# A nanobody meets an HTH cro/C1-type protein, round by round

Target, an HTH cro/C1-type domain-containing protein from Enterobacteriaceae (possibly just one domain of it): MTGYELRLWRKGMNWSSDRAAEELGVSLRTWKVYEKSEKVTRVVELATITLSLAAALPYFEHRKTSKERIVNRIQTLTGSAGLRGRQ

Starting binder, a 125-residue nanobody: QVQLVESGGGSVQAGGSLRLSCAASGKTDDDYNMGWFRQAPGKEREGVAALSSDGSRTYYADSVKGRFTVSLDNAKNTVYLQMNSLKPEDTALYYCAAWDSIFKLPLPSRFYDYWGQGTQVTVSA

The predicted pose of the binder on its target:
Amino acid sequence: MTGYELRLWRKGMNWSSDRAAEELGVSLRTWKVYEKSEKVTRVVELATITLSLAAALPYFEHRKTSKERIVNRIQTLTGSAGLRGRQ
Amino acid sequence: QVQLVESGGGSVQAGGSLRLSCAASGKTDDDYNMGWFRQAPGKEREGVAALSSDGSRTYYADSVKGRFTVSLDNAKNTVYLQMNSLKPEDTALYYCAAWDSIFKLPLPSRFYDYWGQGTQVTVSA
């Protein structure tokens, strides 16, 4: 994951840089360094998955989203970080 | 689940125009944003344009601003990409994609739920 992709992800969450830094538990300065990096750390990449799932949860509850749809969403997010869902 | 089918690709001379279509079918019980990506041989897939599910917000890559226009036909569940003033650099396989409306525009390709098979666009000098 590149810093540019992280910035696009943050904008897709509709978050300011201040909010993104707060959600990751880092300073604003540190967050801005991440967005300018060629690649972010694995920890930051994995954090985007957790935060994305937390944002999706109200939609799943209110829309009574099907099991199949929820599984697909999880597979998309975990696959974005190269995680395997087998075994 | 959701199926995306692109059409309208083809060959055109530089300065020409093409209109791509993306028809969505299958179960669409949630709101999806839709967008266009392209991939040239040996390059990474890049975002071109995107449209929110209600049509109120758009995104364009800097390389296509002023030349490409994305639009939605809700009655047909179809998104269009009007490509004007085409350049050889626009030659690529163009994909339609959809993602959950919980994400705003723009969004990196790794978060998209559904992808079409792609339609080839070739622009001759």
């Amino acid at each position: 994951m590149t810093g540019y992709e992280l910035r696009l992800w943050r904008k897709g969450m509709n978050w300011s840089s201040d909010r993104a830094a707060e959600e990751l538990g880092v300073s604003l300065r540190t967050w801005k360094v991440y967005e300018k990096s060629e690649k972010v750390t694995r920890v930051v990449e994995l954090a985007t998955i957790t935060l994305s799932l937390a944002a999706a949860l109200p939609y799943f509850e209110h829309r009574k989203t099907s099991k199949e749809r929820i599984v697909n969403r999880i597979q998309t997010l975990t696959g974005s970080a190269g995680l395997r869902g087998r075994q | 689940q959701v199926q995306l089918v692109e059409s309208g690709g083809g060959s055109v001379q530089a300065g020409g125009s093409l209109r791509l279509s993306c028809a969505a079918s299958g179960k669409t019980d949630d709101d999806y944003n839709m967008g266009w990506f392209r991939q040239a041989p040996g390059k990474e897939r890049e975002g071109v344009a995107a449209l929110s599910s209600d049509g109120s917000r758009t995104y364009y890559a800097d390389s296509v601003k002023g030349r490409f226009t994305v639009s939605l036909d809700n009655a047909k569940n179809t998104v269009y990409l009007q490509m004007n003033s085409l350049k050889p650099e626009d030659t690529a396989l163009y994909y339609c994609a959809a993602w959950d409306s919980i994400f705003k525009l723009p969004l990196p390709s790794r978060f998209y739920d559904y992808w079409g098979q792609g339609t080839q666009v070739t622009v001759s000098a």

The site is mostly helical. It takes in the target's opening stretch from Met1 to Asn14, a middle stretch from Glu45 to Arg63, and a later one from Glu68 to Ser80. Residues are numbered sequentially along each chain, without an antibody numbering scheme, and the nanobody's binding loops are called CDR1, CDR2 and CDR3.

Every structure and binding effect described here is a computed prediction, not a measurement. Each round changes the working design, the best so far, and is judged against it. We begin with the starting nanobody, which the model cannot place on the target with confidence.

## Round 1: Arg110Ile

What happens when Arg110Ile puts a branched hydrocarbon in place of a positive side chain in the binder's CDR3?

Result: A predicted loss. Neither version has a reliable position on the target, so there are no contacts to explain it. Arg110 stays.

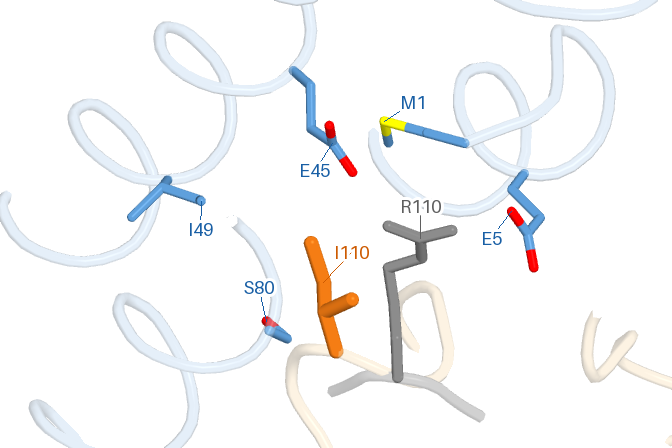
Arg110Ile with target Met1, Glu5, Glu45 and Ser80; in the close-ups, the old side chain is gray, the new one orange and the target's residues blue. These views use one predicted model apiece and draw its polar contacts as dashes; a bond that most other predictions lack is treated as absent in the text.

## Round 2: Arg110Glu

How does the same position respond to a reversal of charge, Arg110Glu?

Result: The nanobody is less likely to bind, by the model, and the replacement is dropped. Its placement remains uncertain. Since neutral and negative substitutes both fall short, arginine's charge or reach may matter here.

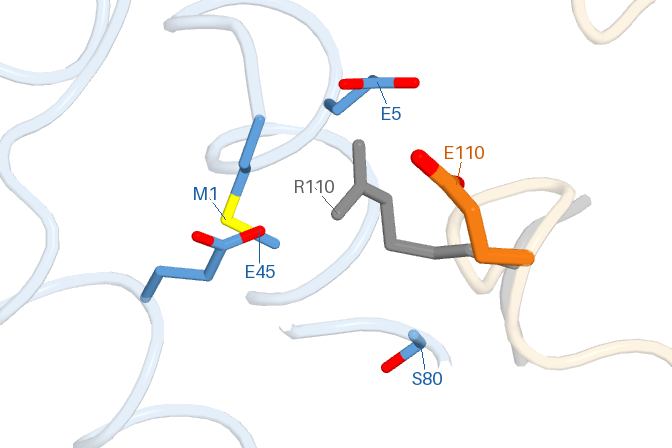
Arg110Glu with target Met1, Glu5, Glu45 and Ser80.

## Round 3: Arg110Lys and Phe111Leu

What if Arg110Lys keeps the positive charge while its CDR3 neighbor trades a ring for a smaller hydrophobic group, Phe111Leu?

Result: The pair brings a predicted loss and is set aside. With two changes and no dependable pose, we cannot tell whether lysine alone would serve.

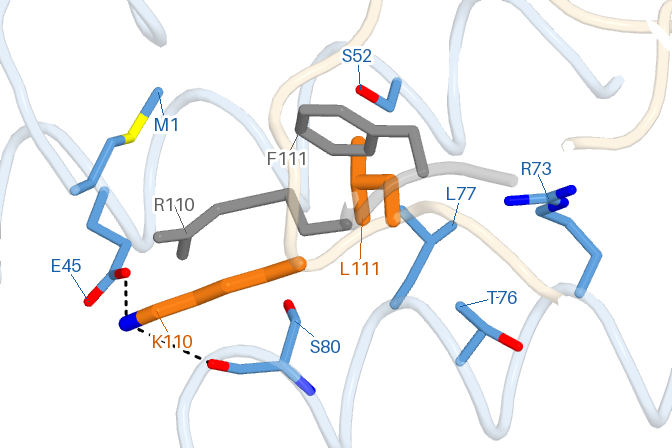
Arg110Lys and Phe111Leu with target Met1, Glu45, Arg73, Leu77 and Ser80.

## Round 4: Pro108Ser

How does CDR3 fare when Pro108Ser exchanges a rigid residue for a small polar one?

Result: By the model, binding becomes less likely. Proline restricts the backbone and may help shape the loop, though there is no trustworthy pose to check this against. The starting sequence remains the working design.

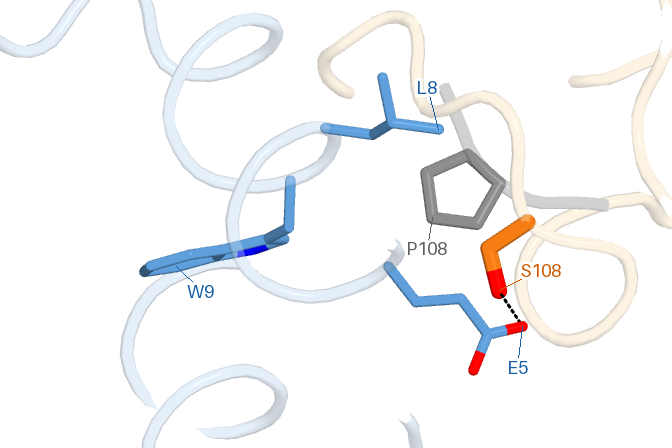
Pro108Ser with target Glu5, Leu8 and Trp9.

## Round 5: Tyr59Phe and Tyr112Val

What follows from replacing two binder tyrosines, with Tyr59Phe in CDR2 and Tyr112Val in CDR3?

Result: A predicted gain, and both replacements enter the working design. The nanobody now settles into a definite pose, yet its Phe59 makes no lasting target contact and its Val112 only grazes target Thr76. The benefit may be indirect, perhaps through loop shape, and neither replacement can be credited alone.

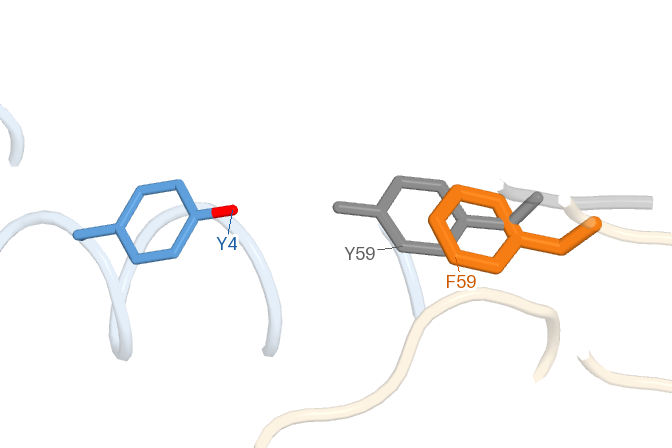
Tyr59Phe in the binder, with target Tyr4.

## Round 6: Tyr32Ala

What does trimming a CDR1 aromatic to a methyl group, Tyr32Ala, do?

Result: The nanobody is about as likely to bind as before, by the model. Binder Tyr32 rests against target Arg69, whereas alanine holds no contact, which suggests that this packing adds little. The working design keeps its tyrosine.

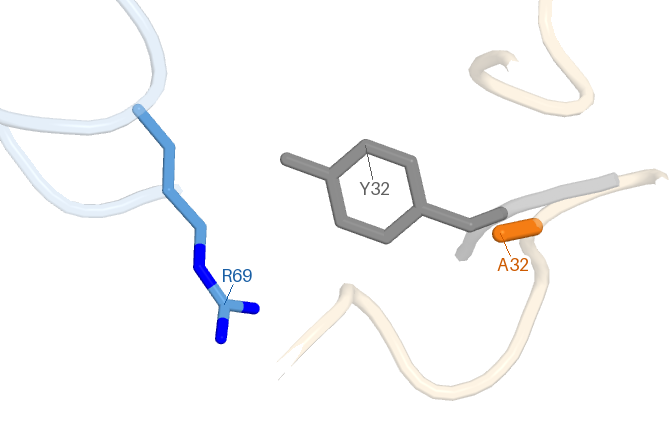
Tyr32Ala with target Arg69.

## Round 7: Lys104Met and Val112Arg

What if CDR3 gives up one positive charge, through Lys104Met, and acquires another, through Val112Arg?

Result: The predicted loss is large, and neither replacement is kept. Binder Lys104 lies against target Gly12 and Asn14 and shares a backbone-to-backbone hydrogen bond with Gly12, while Val112 brushes Thr76. After the change the model can no longer place the nanobody reliably. Methionine could make the same backbone bond, so the cause may lie in either side chain.

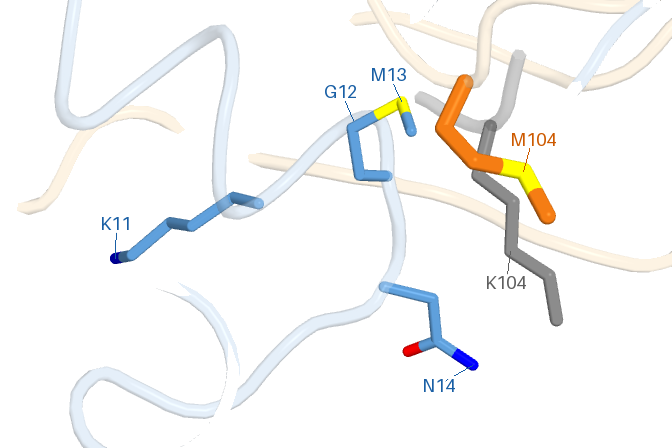
Lys104Met with target Lys11, Gly12, Met13 and Asn14.

## Round 8: Asp100His and Pro106Asp

How do Asp100His and Pro106Asp, which shift a negative charge along CDR3, affect the design?

Result: It is far less likely to bind, by the model, and the pair is discarded. Binder Asp100 lightly touches target Arg63 and Arg73, and Pro106 sits against Leu8; the variant has no clear pose. Removing an acid near two arginines could hurt, as could putting one beside a leucine, but this round cannot separate the two.

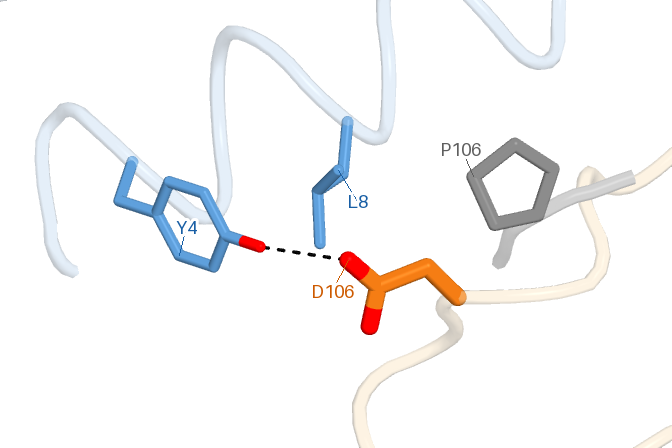
Pro106Asp with target Tyr4 and Leu8.

## Round 9: Phe111Ile

What changes when Phe111Ile swaps one hydrophobic CDR3 side chain for another?

Result: The model predicts a large loss, so Phe111 stays. This binder residue nestles against target Met1, Trp9, Leu77 and Ser80, and its backbone hydrogen bonds to Arg73. With isoleucine the pose becomes uncertain. A broad, flat ring probably fills this space in a way that a shorter, branched group cannot.

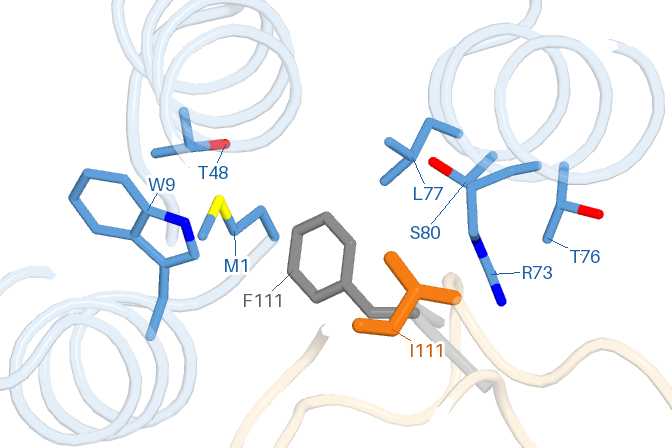
Phe111Ile with target Met1, Trp9, Arg73, Leu77 and Ser80.

## Round 10: Ile102Met

What comes of Ile102Met, which gives CDR3 a longer, unbranched hydrophobic side chain?

Result: A large predicted gain, and Met102 joins the working design. Isoleucine touches target Ala56 and Tyr59; methionine keeps both and also reaches Ser52 and Ala55. Next door, binder Phe103 leaves target Ser52 and Arg73 for Gly12 and Leu77. The flexible methionine seems to fit along the helix over these small residues, letting the neighboring ring settle differently.

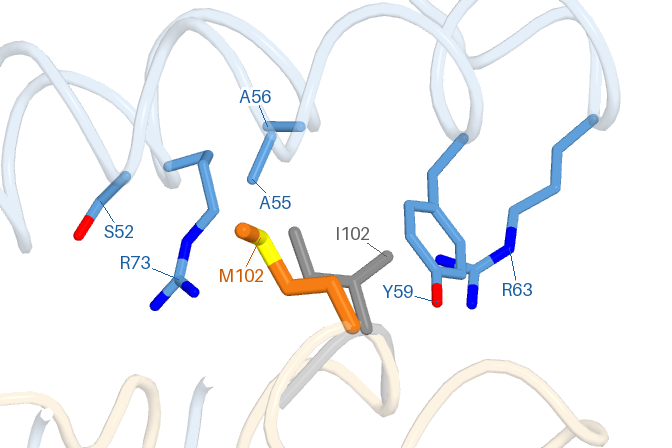
Ile102Met with target Ser52, Ala55, Ala56 and Tyr59.

## Round 11: Met102Leu

How does leucine, of similar size but branched, compare at that position in Met102Leu?

Result: Binding is much less likely, by the model, and methionine is retained. Leucine still meets target Ala55, Ala56 and Tyr59 but misses Ser52, which binder Phe103 touches again. As isoleucine also misses Ser52, reach and shape appear to count beyond hydrophobicity alone.

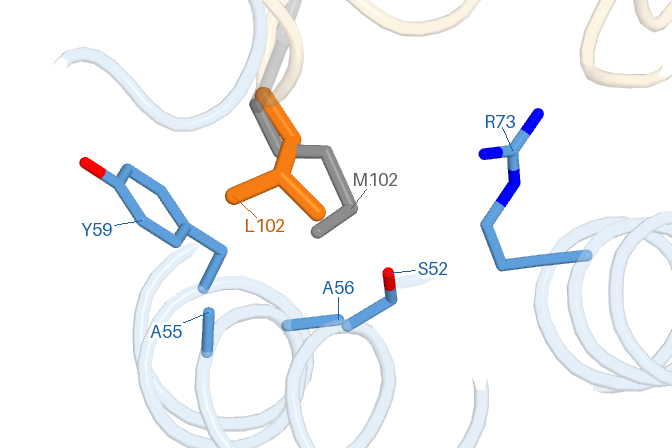
Met102Leu with target Ser52, Ala55, Ala56 and Tyr59.

## Round 12: Leu105Phe

What is the effect of adding an aromatic ring to CDR3 with Leu105Phe?

Result: The design becomes more likely to bind, by the model, and Phe105 is carried forward. Neither side chain makes consistent contact with the target. However, binder Pro106 gains packing against target Lys11 and a backbone-to-backbone hydrogen bond with Gly12, while Pro108 loses touch with Glu5. The ring may work by adjusting how the loop lies.

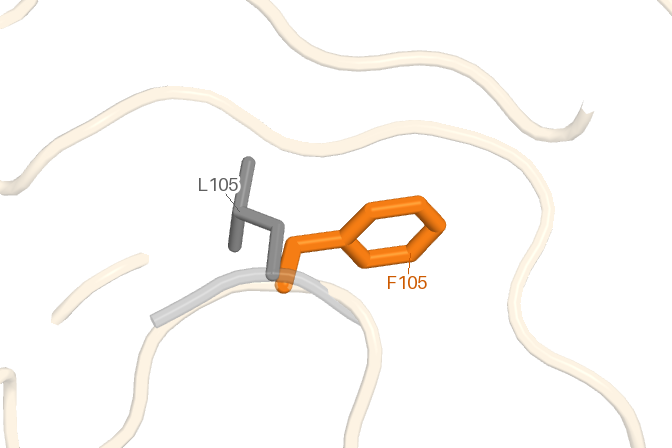
Leu105Phe, with no target residue close enough to be drawn.

## Round 13: Leu107Arg

What happens when Leu107Arg turns a hydrophobic CDR3 residue into a charged one?

Result: A large loss is predicted, and Leu107 remains. The leucine only skims target Leu8, yet with arginine the nanobody has no reliable placement. So slight a contact hardly explains the result; leucine may be supporting the loop's own fold.

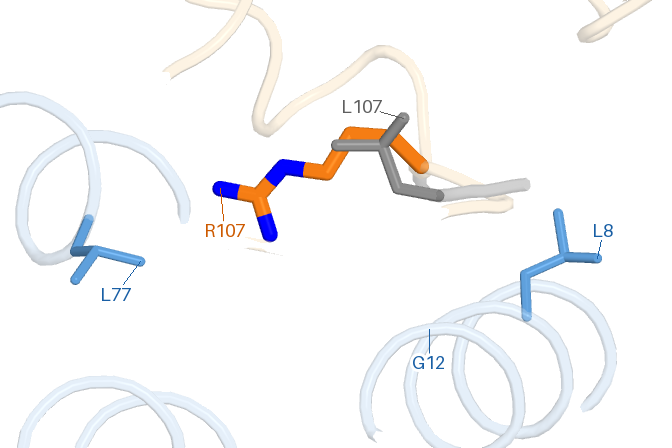
Leu107Arg with target Leu8, Gly12 and Leu77.

## Round 14: Ser109Arg and Phe111Tyr

How does CDR3 take an added charge, Ser109Arg, together with an added hydroxyl, Phe111Tyr?

Result: The variant is far less likely to bind, by the model, and is dropped. Binder Ser109 has no regular target partner, while Phe111 lies among Met1, Trp9, Leu77 and Ser80. After the change, no convincing pose remains. A hydroxyl may be awkward in that largely nonpolar space, but the arginine could equally be responsible.

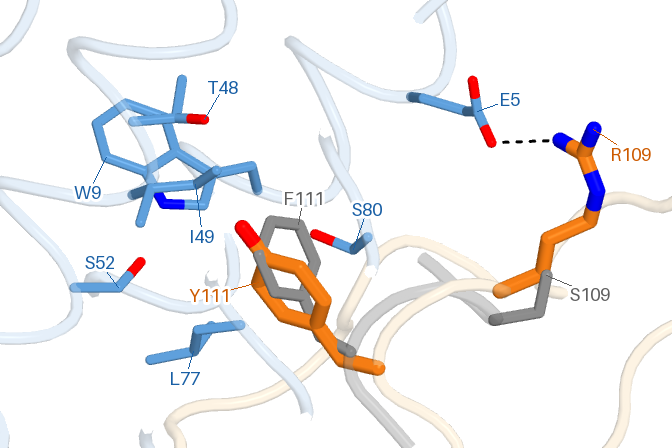
Ser109Arg and Phe111Tyr with target Glu5, Trp9, Ser52, Leu77 and Ser80.

## Round 15: Met102Gly

What if Met102Gly removes this CDR3 side chain altogether?

Result: A predicted loss, so Met102 stays. Of methionine's contacts with target Ser52, Ala55, Ala56 and Tyr59, glycine keeps just a faint one with Tyr59. Binder Phe103 shifts from Gly12 to Ser52 and Phe111 loses Met1, although Asp31 gains a backbone hydrogen bond to Arg69 and Pro108 regains Glu5. Lost packing is a plausible cause, but the contacts do not explain why glycine costs less than leucine.

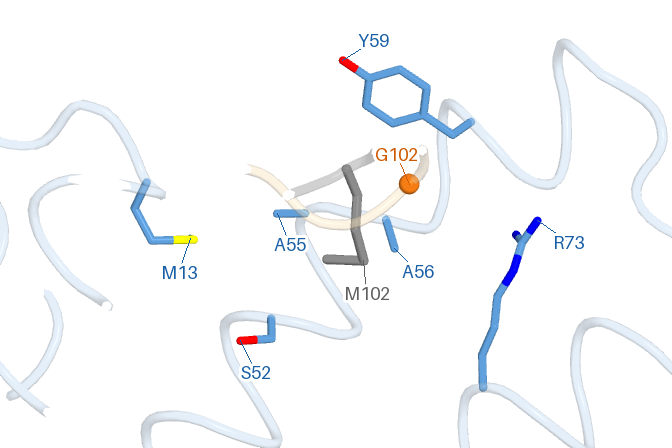
Met102Gly with target Ser52, Ala55, Ala56 and Tyr59.

## Round 16: Pro108Tyr and Asp113Ser

What do a larger side chain, Pro108Tyr, and the removal of an acid, Asp113Ser, do together in CDR3?

Result: They bring a large predicted loss and are not kept. Binder Pro108 rests on target Leu8 and Trp9; tyrosine instead lies against Met1 and Glu5 and hydrogen bonds to Glu45. Asp113 forms a salt bridge with target Arg73 and both packs against and hydrogen bonds to Thr76, none of which serine maintains.

The whole pose shifts. Binder Arg57, Phe59 and Met102 find new contacts with target Gly12, Lys11 and Phe60, respectively, but Asp31 loses its packing on Arg63 and its salt bridge to Arg69, and Asp100 loses its bridge to Arg63. The new contacts apparently fail to make up for this, and either replacement could be driving the shift.

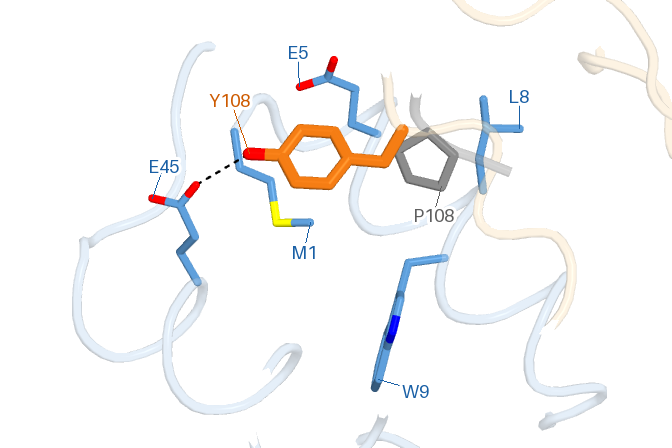
Pro108Tyr with target Met1, Glu5, Leu8, Trp9 and Glu45.

## The resulting design

The best design overall comes from round 12 and carries Tyr59Phe, Ile102Met, Leu105Phe and Tyr112Val. By the model, it is far more likely to bind than the starting nanobody, and its interface is predicted with confidence.

Its sequence: QVQLVESGGGSVQAGGSLRLSCAASGKTDDDYNMGWFRQAPGKEREGVAALSSDGSRTFYADSVKGRFTVSLDNAKNTVYLQMNSLKPEDTALYYCAAWDSMFKFPLPSRFVDYWGQGTQVTVSA

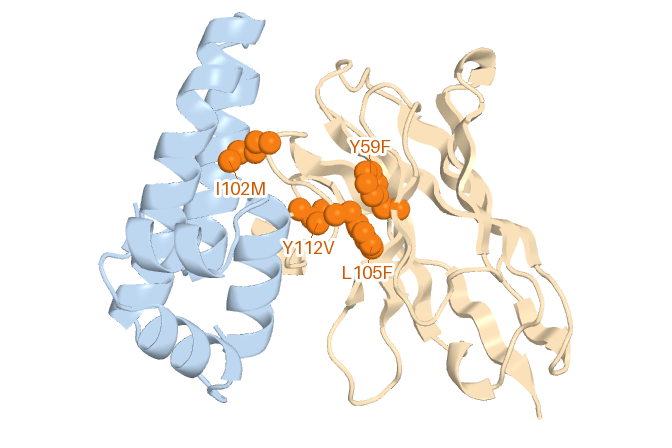
The whole final complex, with the target pale blue, the binder pale orange and the side chains that differ from the start as orange spheres.

## What this target wants from a binder

The predictions favor a CDR3 with a closely fitted hydrophobic center. Position 102 does best with long, unbranched methionine, spanning target Ser52, Ala55, Ala56 and Tyr59. Position 111 favors phenylalanine, which shares target Trp9 and Leu77 with binder Phe103. Prolines at 106 and 108 cover target Leu8, and the backbone at 104 and 106 hydrogen bonds to Gly12.

Around that center, the modelled interface pairs opposite charges. Binder Asp29, Asp31, Asp100 and Asp113 meet the target's Arg63, Arg69 and Arg73, though no round tests these acids singly. Binder Arg110 bridges to target Glu5 and Glu45, which may explain why isoleucine and glutamate fare worse there. One possible strain remains, with framework Glu44 close to target Glu5.

The predictions also reward residues with little or no target contact: Phe105, and Phe59 with Val112 as a pair. They argue against branched or absent side chains at 102, isoleucine at 111, arginine at 107, serine at 108 and the loss of positive charge at 110.